# Side-chain swaps in a nanobody against PduH

The target is the propanediol utilization protein PduH from Eubacteriales, or possibly one domain of it. The binding site combines a helical face, which carries both aromatic and charged side chains, with a neighbouring strand and the loop that follows it.

Target sequence: MNASQIAMTKPTVHVLCSPDVPEKAFWQLLYGMEEEGIPCETWTKMEGDALSMAWEGAQASRLGVGVGMDGQDAVLHVSKFDFGQPLFRIPVRSAGQVRILGANAARLVKKLPLKPLEGR

The binder is a 124-residue nanobody, whose three variable loops are CDR1, CDR2 and CDR3.

Starting sequence: QVQLQESGGGLVQTGGSLRLSCKASGRTFSDASVAWSRQAPGKQREFVASINWTDGSTYYSGSVKGRFTVSRDNAKETVYLQMNDLKPEDSAVYYCAARVTERRGDEDKLRFYWGRGTQVTVSS

Predicted starting complex, target first:
Amino acid sequence: MNASQIAMTKPTVHVLCSPDVPEKAFWQLLYGMEEEGIPCETWTKMEGDALSMAWEGAQASRLGVGVGMDGQDAVLHVSKFDFGQPLFRIPVRSAGQVRILGANAARLVKKLPLKPLEGR
Amino acid sequence: QVQLQESGGGLVQTGGSLRLSCKASGRTFSDASVAWSRQAPGKQREFVASINWTDGSTYYSGSVKGRFTVSRDNAKETVYLQMNDLKPEDSAVYYCAARVTERRGDEDKLRFYWGRGTQVTVSS
Repeated sequence: MNASQIAMTKPTVHVLCSPDVPEKAFWQLLYGMEEEGIPCETWTKMEGDALSMAWEGAQASRLGVGVGMDGQDAVLHVSKFDFGQPLFRIPVRSAGQVRILGANAARLVKKLPLKPLEGR
Repeated sequence: QVQLQESGGGLVQTGGSLRLSCKASGRTFSDASVAWSRQAPGKQREFVASINWTDGSTYYSGSVKGRFTVSRDNAKETVYLQMNDLKPEDSAVYYCAARVTERRGDEDKLRFYWGRGTQVTVSS
């Protein structure tokens, strides 16, 4: 991205999803993030798991925050964290927790207290 | 750029029916997923239903399954939500949103467009 494109774009949380992410989980993540008012950019990738996609998203995000989702897990990662130690990892089929994960991605950017999540 | 406009909301008695419309203007819905959500006062926005524009597949929340039907009309660039057997707890502002896929090879970009909402009120 050249300097002109950078000046014209807002920084965003990066969300990377595999094609097998349940439809409800996908929208719940977005609703959680939208409620907190932080923009995201989202891609579908054919290869990768939730952990690797979250880490990749965090590294590419100017906000340093990434979310990865596959058919099993949703992961919230931070650019300063070690690859194997994400901030949160939850089952993707837990739609209420996925919504909270999205809210926490935004809250992390805003430096607000995170909502509790149960998972690994 | 796509703009979405919901319509068809209103006041209806318990047990009644309404049909909501979500009409796109600007570009077409090709390669899109369109979702309905709703938000009642003091509550968080919740997923209601969605339809994949290309293959017609649908998904529903448990609270509306069997009562609501999402459908599309390609010629009119419109998605519908048929709501039957309405209950007071269905009262909310109903929103549509579109997720449009921009094909880029192994990493497709997703674009989002949000509607402004239409009020549904179900009286006892």

Residues are numbered sequentially along each chain, not by an antibody scheme. All structures and outcomes here are predictions, with no affinity measurements behind them. Each step makes one swap in the baseline, the best design so far.

## Step 1: L110->I

Binder L110, in CDR3, rests against target F26 and T42 and shares a backbone hydrogen bond with T42. With isoleucine in its place, predicted affinity decreases.

The model gives no reliable pose. Isoleucine is the same size as leucine but branches at the beta carbon, next to the backbone, so shape is the likely problem.

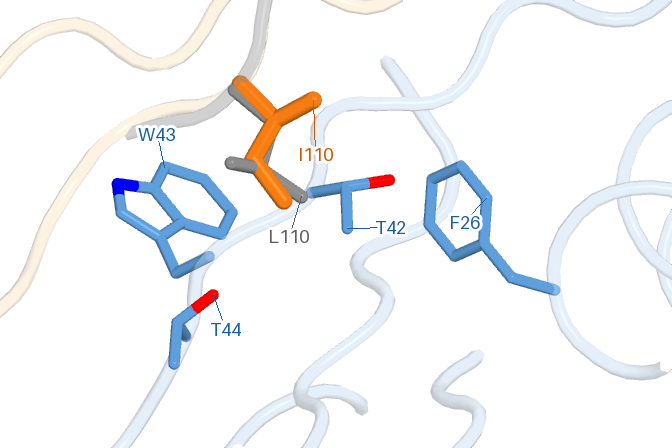
Binder L110->I near target F26, T42, W43 and T44, with the old side chain gray, the new one orange and target residues blue. These views use one predicted model apiece and draw its polar contacts as dashes; the text counts only contacts that most of the models share.

## Step 2: D108->V

In CDR3, D108 meets the target strand through a backbone-to-backbone hydrogen bond with T44. Valine brings a large decrease in predicted affinity.

The binder can no longer be placed with confidence. Valine has the same backbone groups, so the contact alone does not explain this. Aspartate may support a loop shape that a branched, nonpolar residue disfavors.

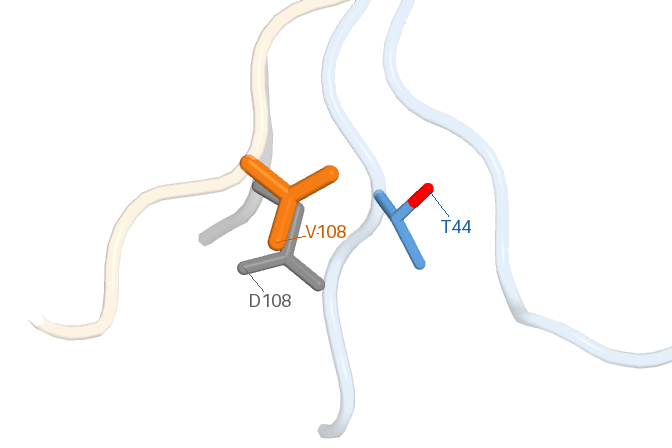
Binder D108->V beside target T44.

## Step 3: S33->A

The hydroxyl of S33, in CDR1, hydrogen-bonds to target E23. Alanine removes that hydroxyl, and predicted affinity stays about the same.

A33 only grazes target E23 and W27. The hydrogen bond apparently adds little, perhaps because water can serve the glutamate equally well.

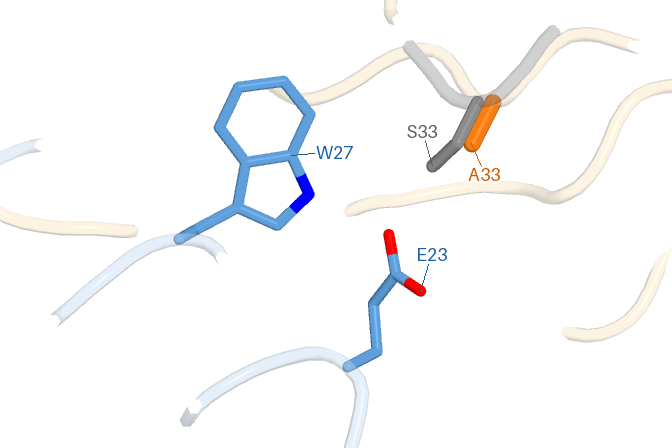
Binder S33->A with target E23 and W27.

## Step 4: F112->N

F112 lays its ring against target F26, L30 and T42 from CDR3. Swapping in the smaller, polar asparagine leaves predicted affinity essentially unchanged.

N112 keeps only the L30 contact. Elsewhere, binder L110 gains a further backbone hydrogen bond to target T42, and binder W114 reaches target E34. These gains may offset the loss, and the ring seems dispensable.

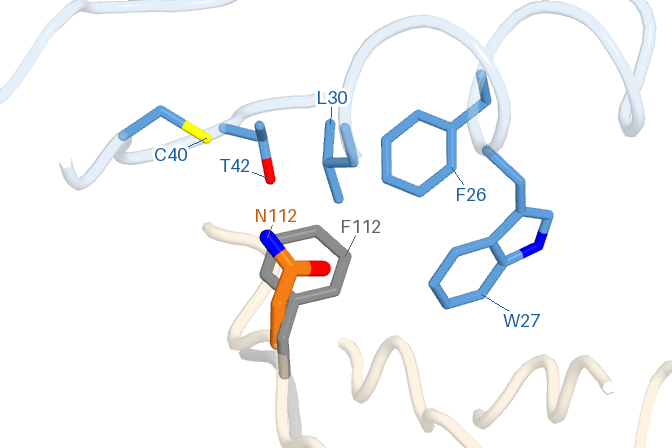
Binder F112->N among target F26, W27, L30, C40 and T42.

## Step 5: S50->Y

S50, in CDR2, makes only glancing contact with target E23 and W27. Predicted affinity decreases when it becomes tyrosine.

No dependable pose emerges. A light contact need not mean spare room, and the ring probably crowds this part of the helix.

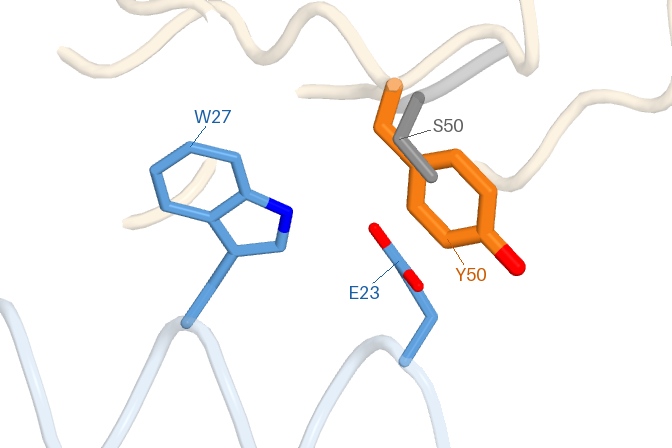
Binder S50->Y near target E23 and W27.

## Step 6: S50->G

Glycine removes the same serine side chain, with its faint contacts to target E23 and W27. Predicted affinity holds steady.

G50 has no persistent contact with the target, while binder Q44 gains a hydrogen bond to target E35. Taken with tyrosine, this suggests a position that contributes little but needs to stay small.

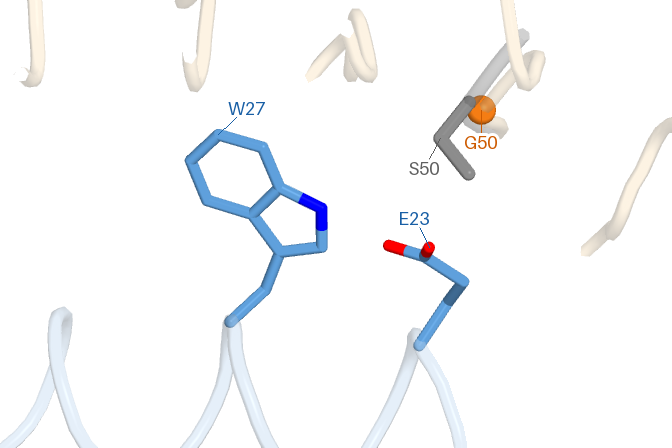
Binder S50->G near target E23 and W27.

## Step 7: Y59->N

The CDR2 residue Y59 leans on target E23. Asparagine makes no appreciable difference to predicted affinity.

The shorter side chain hardly reaches E23, so the ring's contact is probably peripheral.

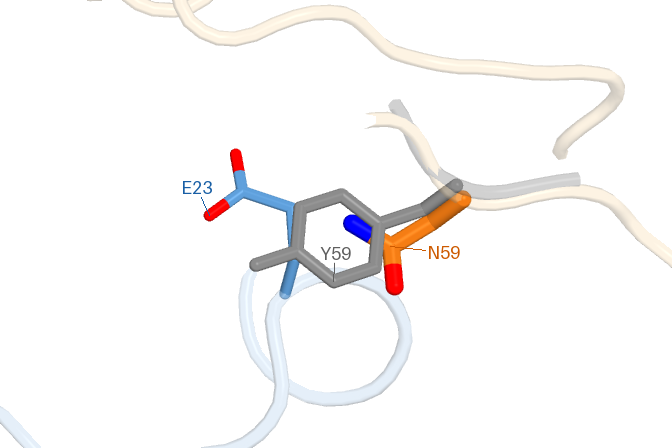
Binder Y59->N beside target E23.

## Step 8: D108->I

Isoleucine now replaces the CDR3 aspartate whose backbone bonds to target T44. Predicted affinity decreases sharply.

As with valine, the pose is uncertain. Both replacements are beta-branched and both remove a negative charge, so these steps cannot separate an effect of shape from one of polarity.

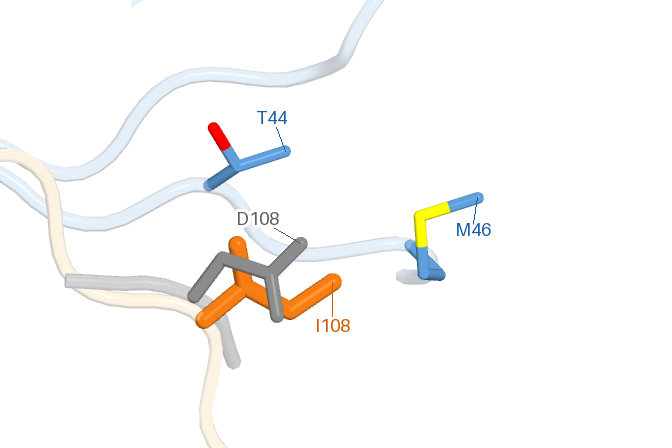
Binder D108->I with target T44 and M46.

## Step 9: D106->S

D106, also in CDR3, forms a backbone-to-backbone hydrogen bond with target M46, in the loop after the strand. With serine, predicted affinity is much as before.

S106 loses that bond and merely brushes target T44, K45 and M46, while binder Q44 gains a hydrogen bond to target E35. This end of the backbone pairing appears to tolerate some loosening.

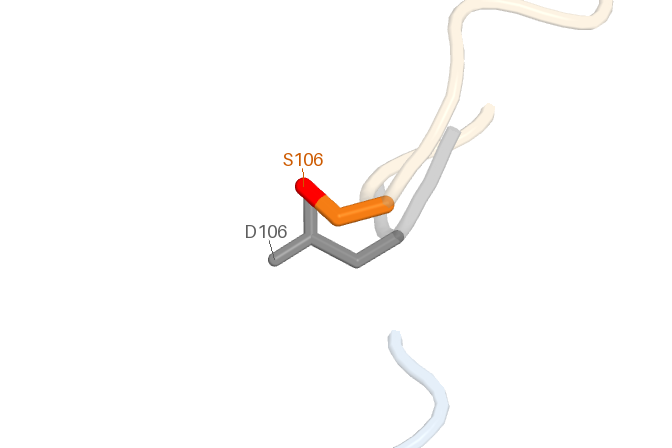
Binder D106->S, with no target residue close enough to be drawn.

## Step 10: S33->Y

Tyrosine puts a large ring in place of the CDR1 serine that hydrogen-bonds to target E23. The result is a steep decrease in predicted affinity.

The model finds no convincing arrangement of the complex. Since alanine is tolerated, bulk near target E23 and W27 is a likelier cause than loss of the serine's bond.

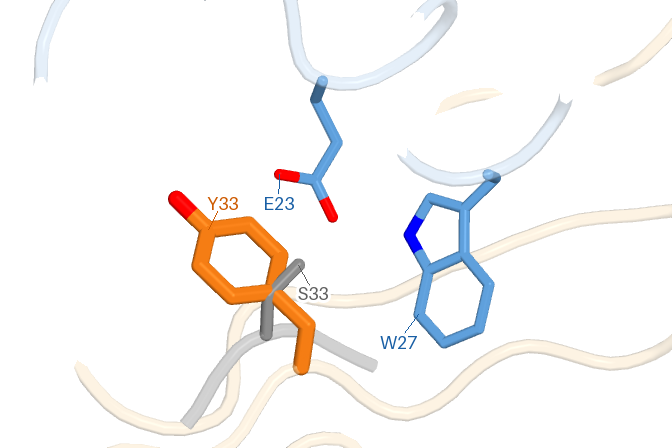
Binder S33->Y with target E23 and W27.

## Step 11: A97->M

At the base of CDR3, the methyl group of A97 sits against target W27. Lengthening it to methionine decreases predicted affinity by a wide margin.

No trustworthy pose remains. Methionine often packs well against tryptophan, but here the target's ring may already fill the available space.

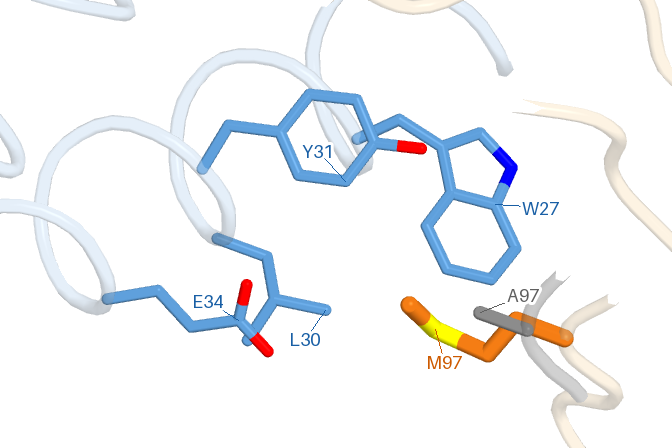
Binder A97->M near target W27, L30, Y31 and E34.

## Step 12: A35->L

A35, in CDR1, also touches target W27. Leucine causes predicted affinity to decrease substantially.

Again the binder's placement is uncertain. A plausible reading is that the two alanines leave a hollow for W27, and enlarging either one blocks it.

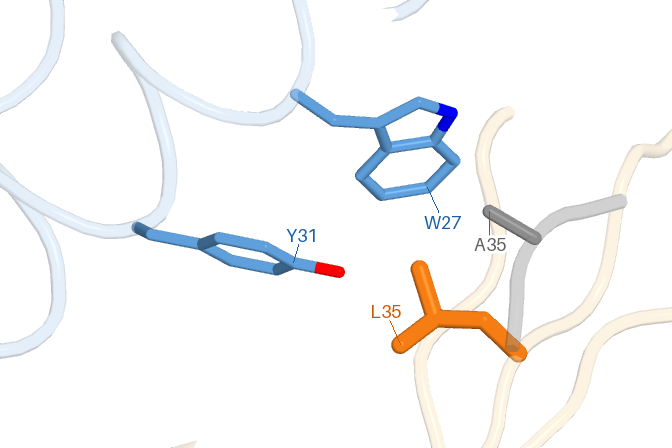
Binder A35->L beside target W27 and Y31.

## Step 13: E107->L

E107, in CDR3, lies against target W43 and K45, with its negative charge close to that of target E56. With leucine, predicted affinity increases, and this design becomes the baseline.

L107 keeps both packing contacts and carries no charge to oppose E56. The gain probably reflects relief of that repulsion, along with a better nonpolar match to the tryptophan ring and the lysine's carbon chain.

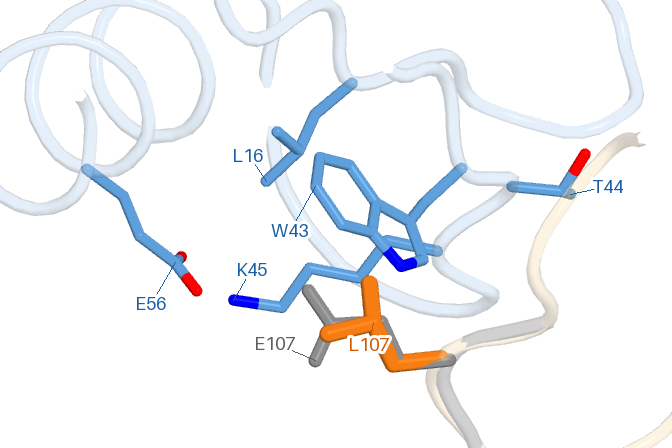
Binder E107->L among target L16, W43, T44, K45 and E56.

## Step 14: S33->T

On the baseline carrying L107, threonine adds a methyl group to the CDR1 serine that bonds to target E23. Predicted affinity increases, so T33 is carried forward too.

T33 has only a faint contact with E23 and no hydrogen bond to it. Binder Q44 gains contact with target R99 and binder Y59 with target K24, while binder W114 loses target L30. The local contacts do not explain the gain. Threonine may subtly reseat the binder while remaining small enough to fit where tyrosine apparently cannot.

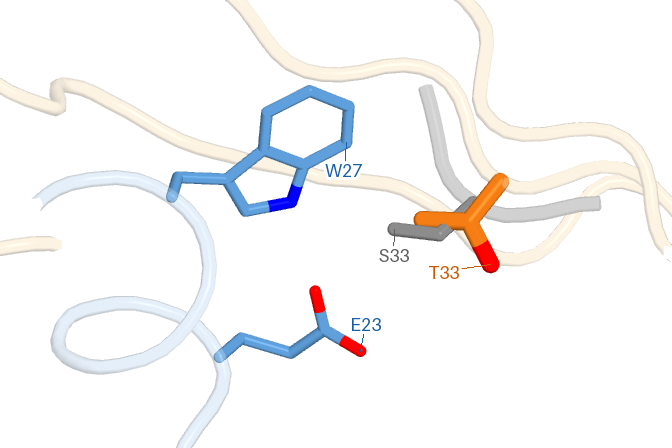
Binder S33->T with target E23 and W27.

## Step 15: R99->K

The binder's own R99, in CDR3, forms a salt bridge with target E23 and lies against target F26 and W27. Lysine keeps the positive charge, yet predicted affinity decreases markedly.

K99 retains the salt bridge and the W27 contact but loses F26. Binder T33 settles closer to target E23, and binder Y59 loses target K24. Charge alone seems insufficient: arginine's broad, flat guanidinium group probably suits these aromatic neighbours better than lysine's compact tip.

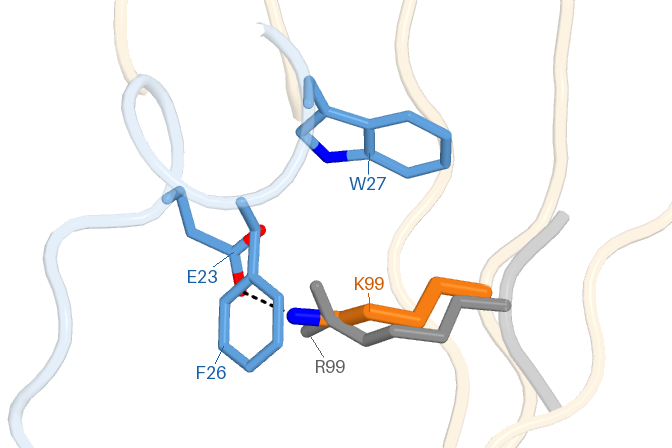
Binder R99->K with target E23, F26 and W27.

## Step 16: F112->I

In the current baseline, F112 of CDR3 touches target F26, W27, L30 and T42. Isoleucine increases predicted affinity and joins L107 and T33 in the baseline.

I112 gives up T42 but keeps the three helix contacts, and binder W114 regains target L30. A compact aliphatic side chain may cover this patch while letting its neighbour sit closer. That also fits asparagine, which sheds the bulk but offers less nonpolar surface and brings no net gain.

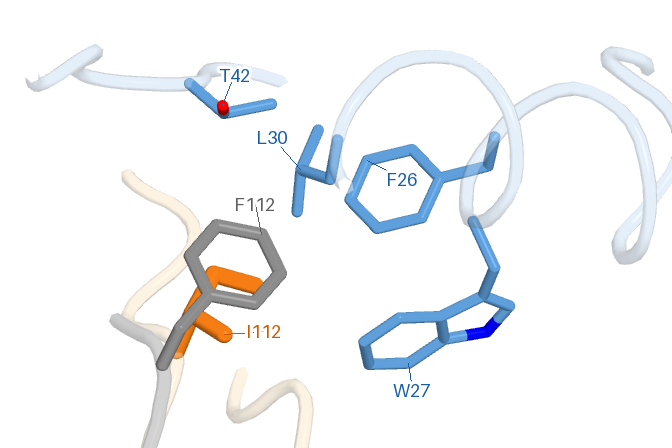
Binder F112->I among target F26, W27, L30 and T42.

## Step 17: L107->I

L107, in CDR3, now contacts target L16 as well as W43 and K45. Its isomer isoleucine leaves predicted affinity about level, and the baseline keeps leucine.

I107 holds W43 and K45 but loses L16, and binder I112 loses target W27. Being uncharged and nonpolar seems to matter more at position 107 than the exact branching.

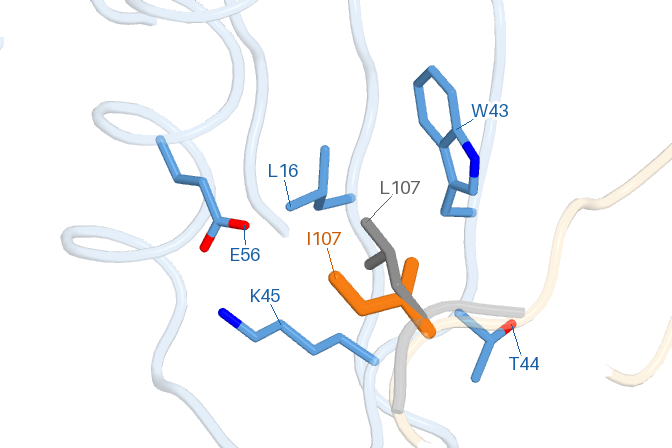
Binder L107->I among target L16, W43, T44, K45 and E56.

## The final design

The best design combines S33->T, E107->L and F112->I. Its predicted affinity is far higher than that of the starting nanobody, and its interface is modelled with confidence.

Final sequence: QVQLQESGGGLVQTGGSLRLSCKASGRTFSDATVAWSRQAPGKQREFVASINWTDGSTYYSGSVKGRFTVSRDNAKETVYLQMNDLKPEDSAVYYCAARVTERRGDLDKLRIYWGRGTQVTVSS

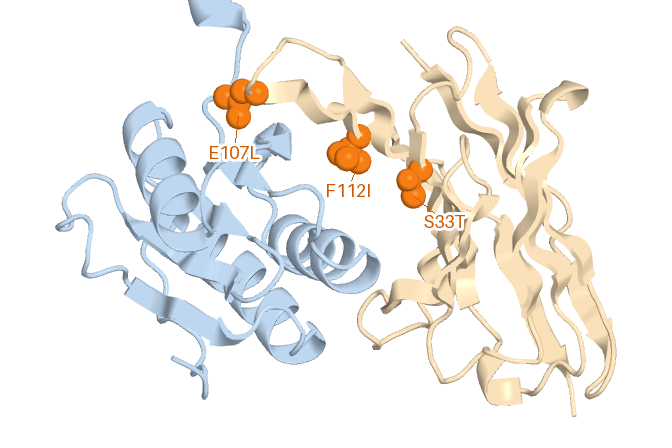
The final complex, with the target pale blue, the binder pale orange and the side chains that differ from the start as orange spheres.

## What the predictions favor against PduH

On the helix, the predictions favor a close fit around target F26, W27 and L30. Binder positions 35 and 97 do best as alanine beside W27, and position 112 as isoleucine. Binder position 99 favors arginine, which both pairs with target E23 and contacts the aromatic rings. Nearby, position 33 does best as threonine and position 50 accepts serine or glycine. Binder framework residues S37, R45, F47 and W114 complete the cover over target K24, W27, L30 and Y31, though no swap tests them.

Along the strand, binder D108 and L110 make backbone bonds to target T44 and T42, and the predictions favor keeping both residues. Binder K109, also untested, pairs with target E41. Position 107 favors leucine or isoleucine against target W43 and K45. Binder positions 59 and 106 appear more forgiving.

The changes to avoid, according to these predictions, are bulky side chains at binder positions 33, 35, 50 and 97, lysine at 99, valine or isoleucine at 108, and isoleucine at 110. A negative charge at 107, close to target E56, is also disfavored.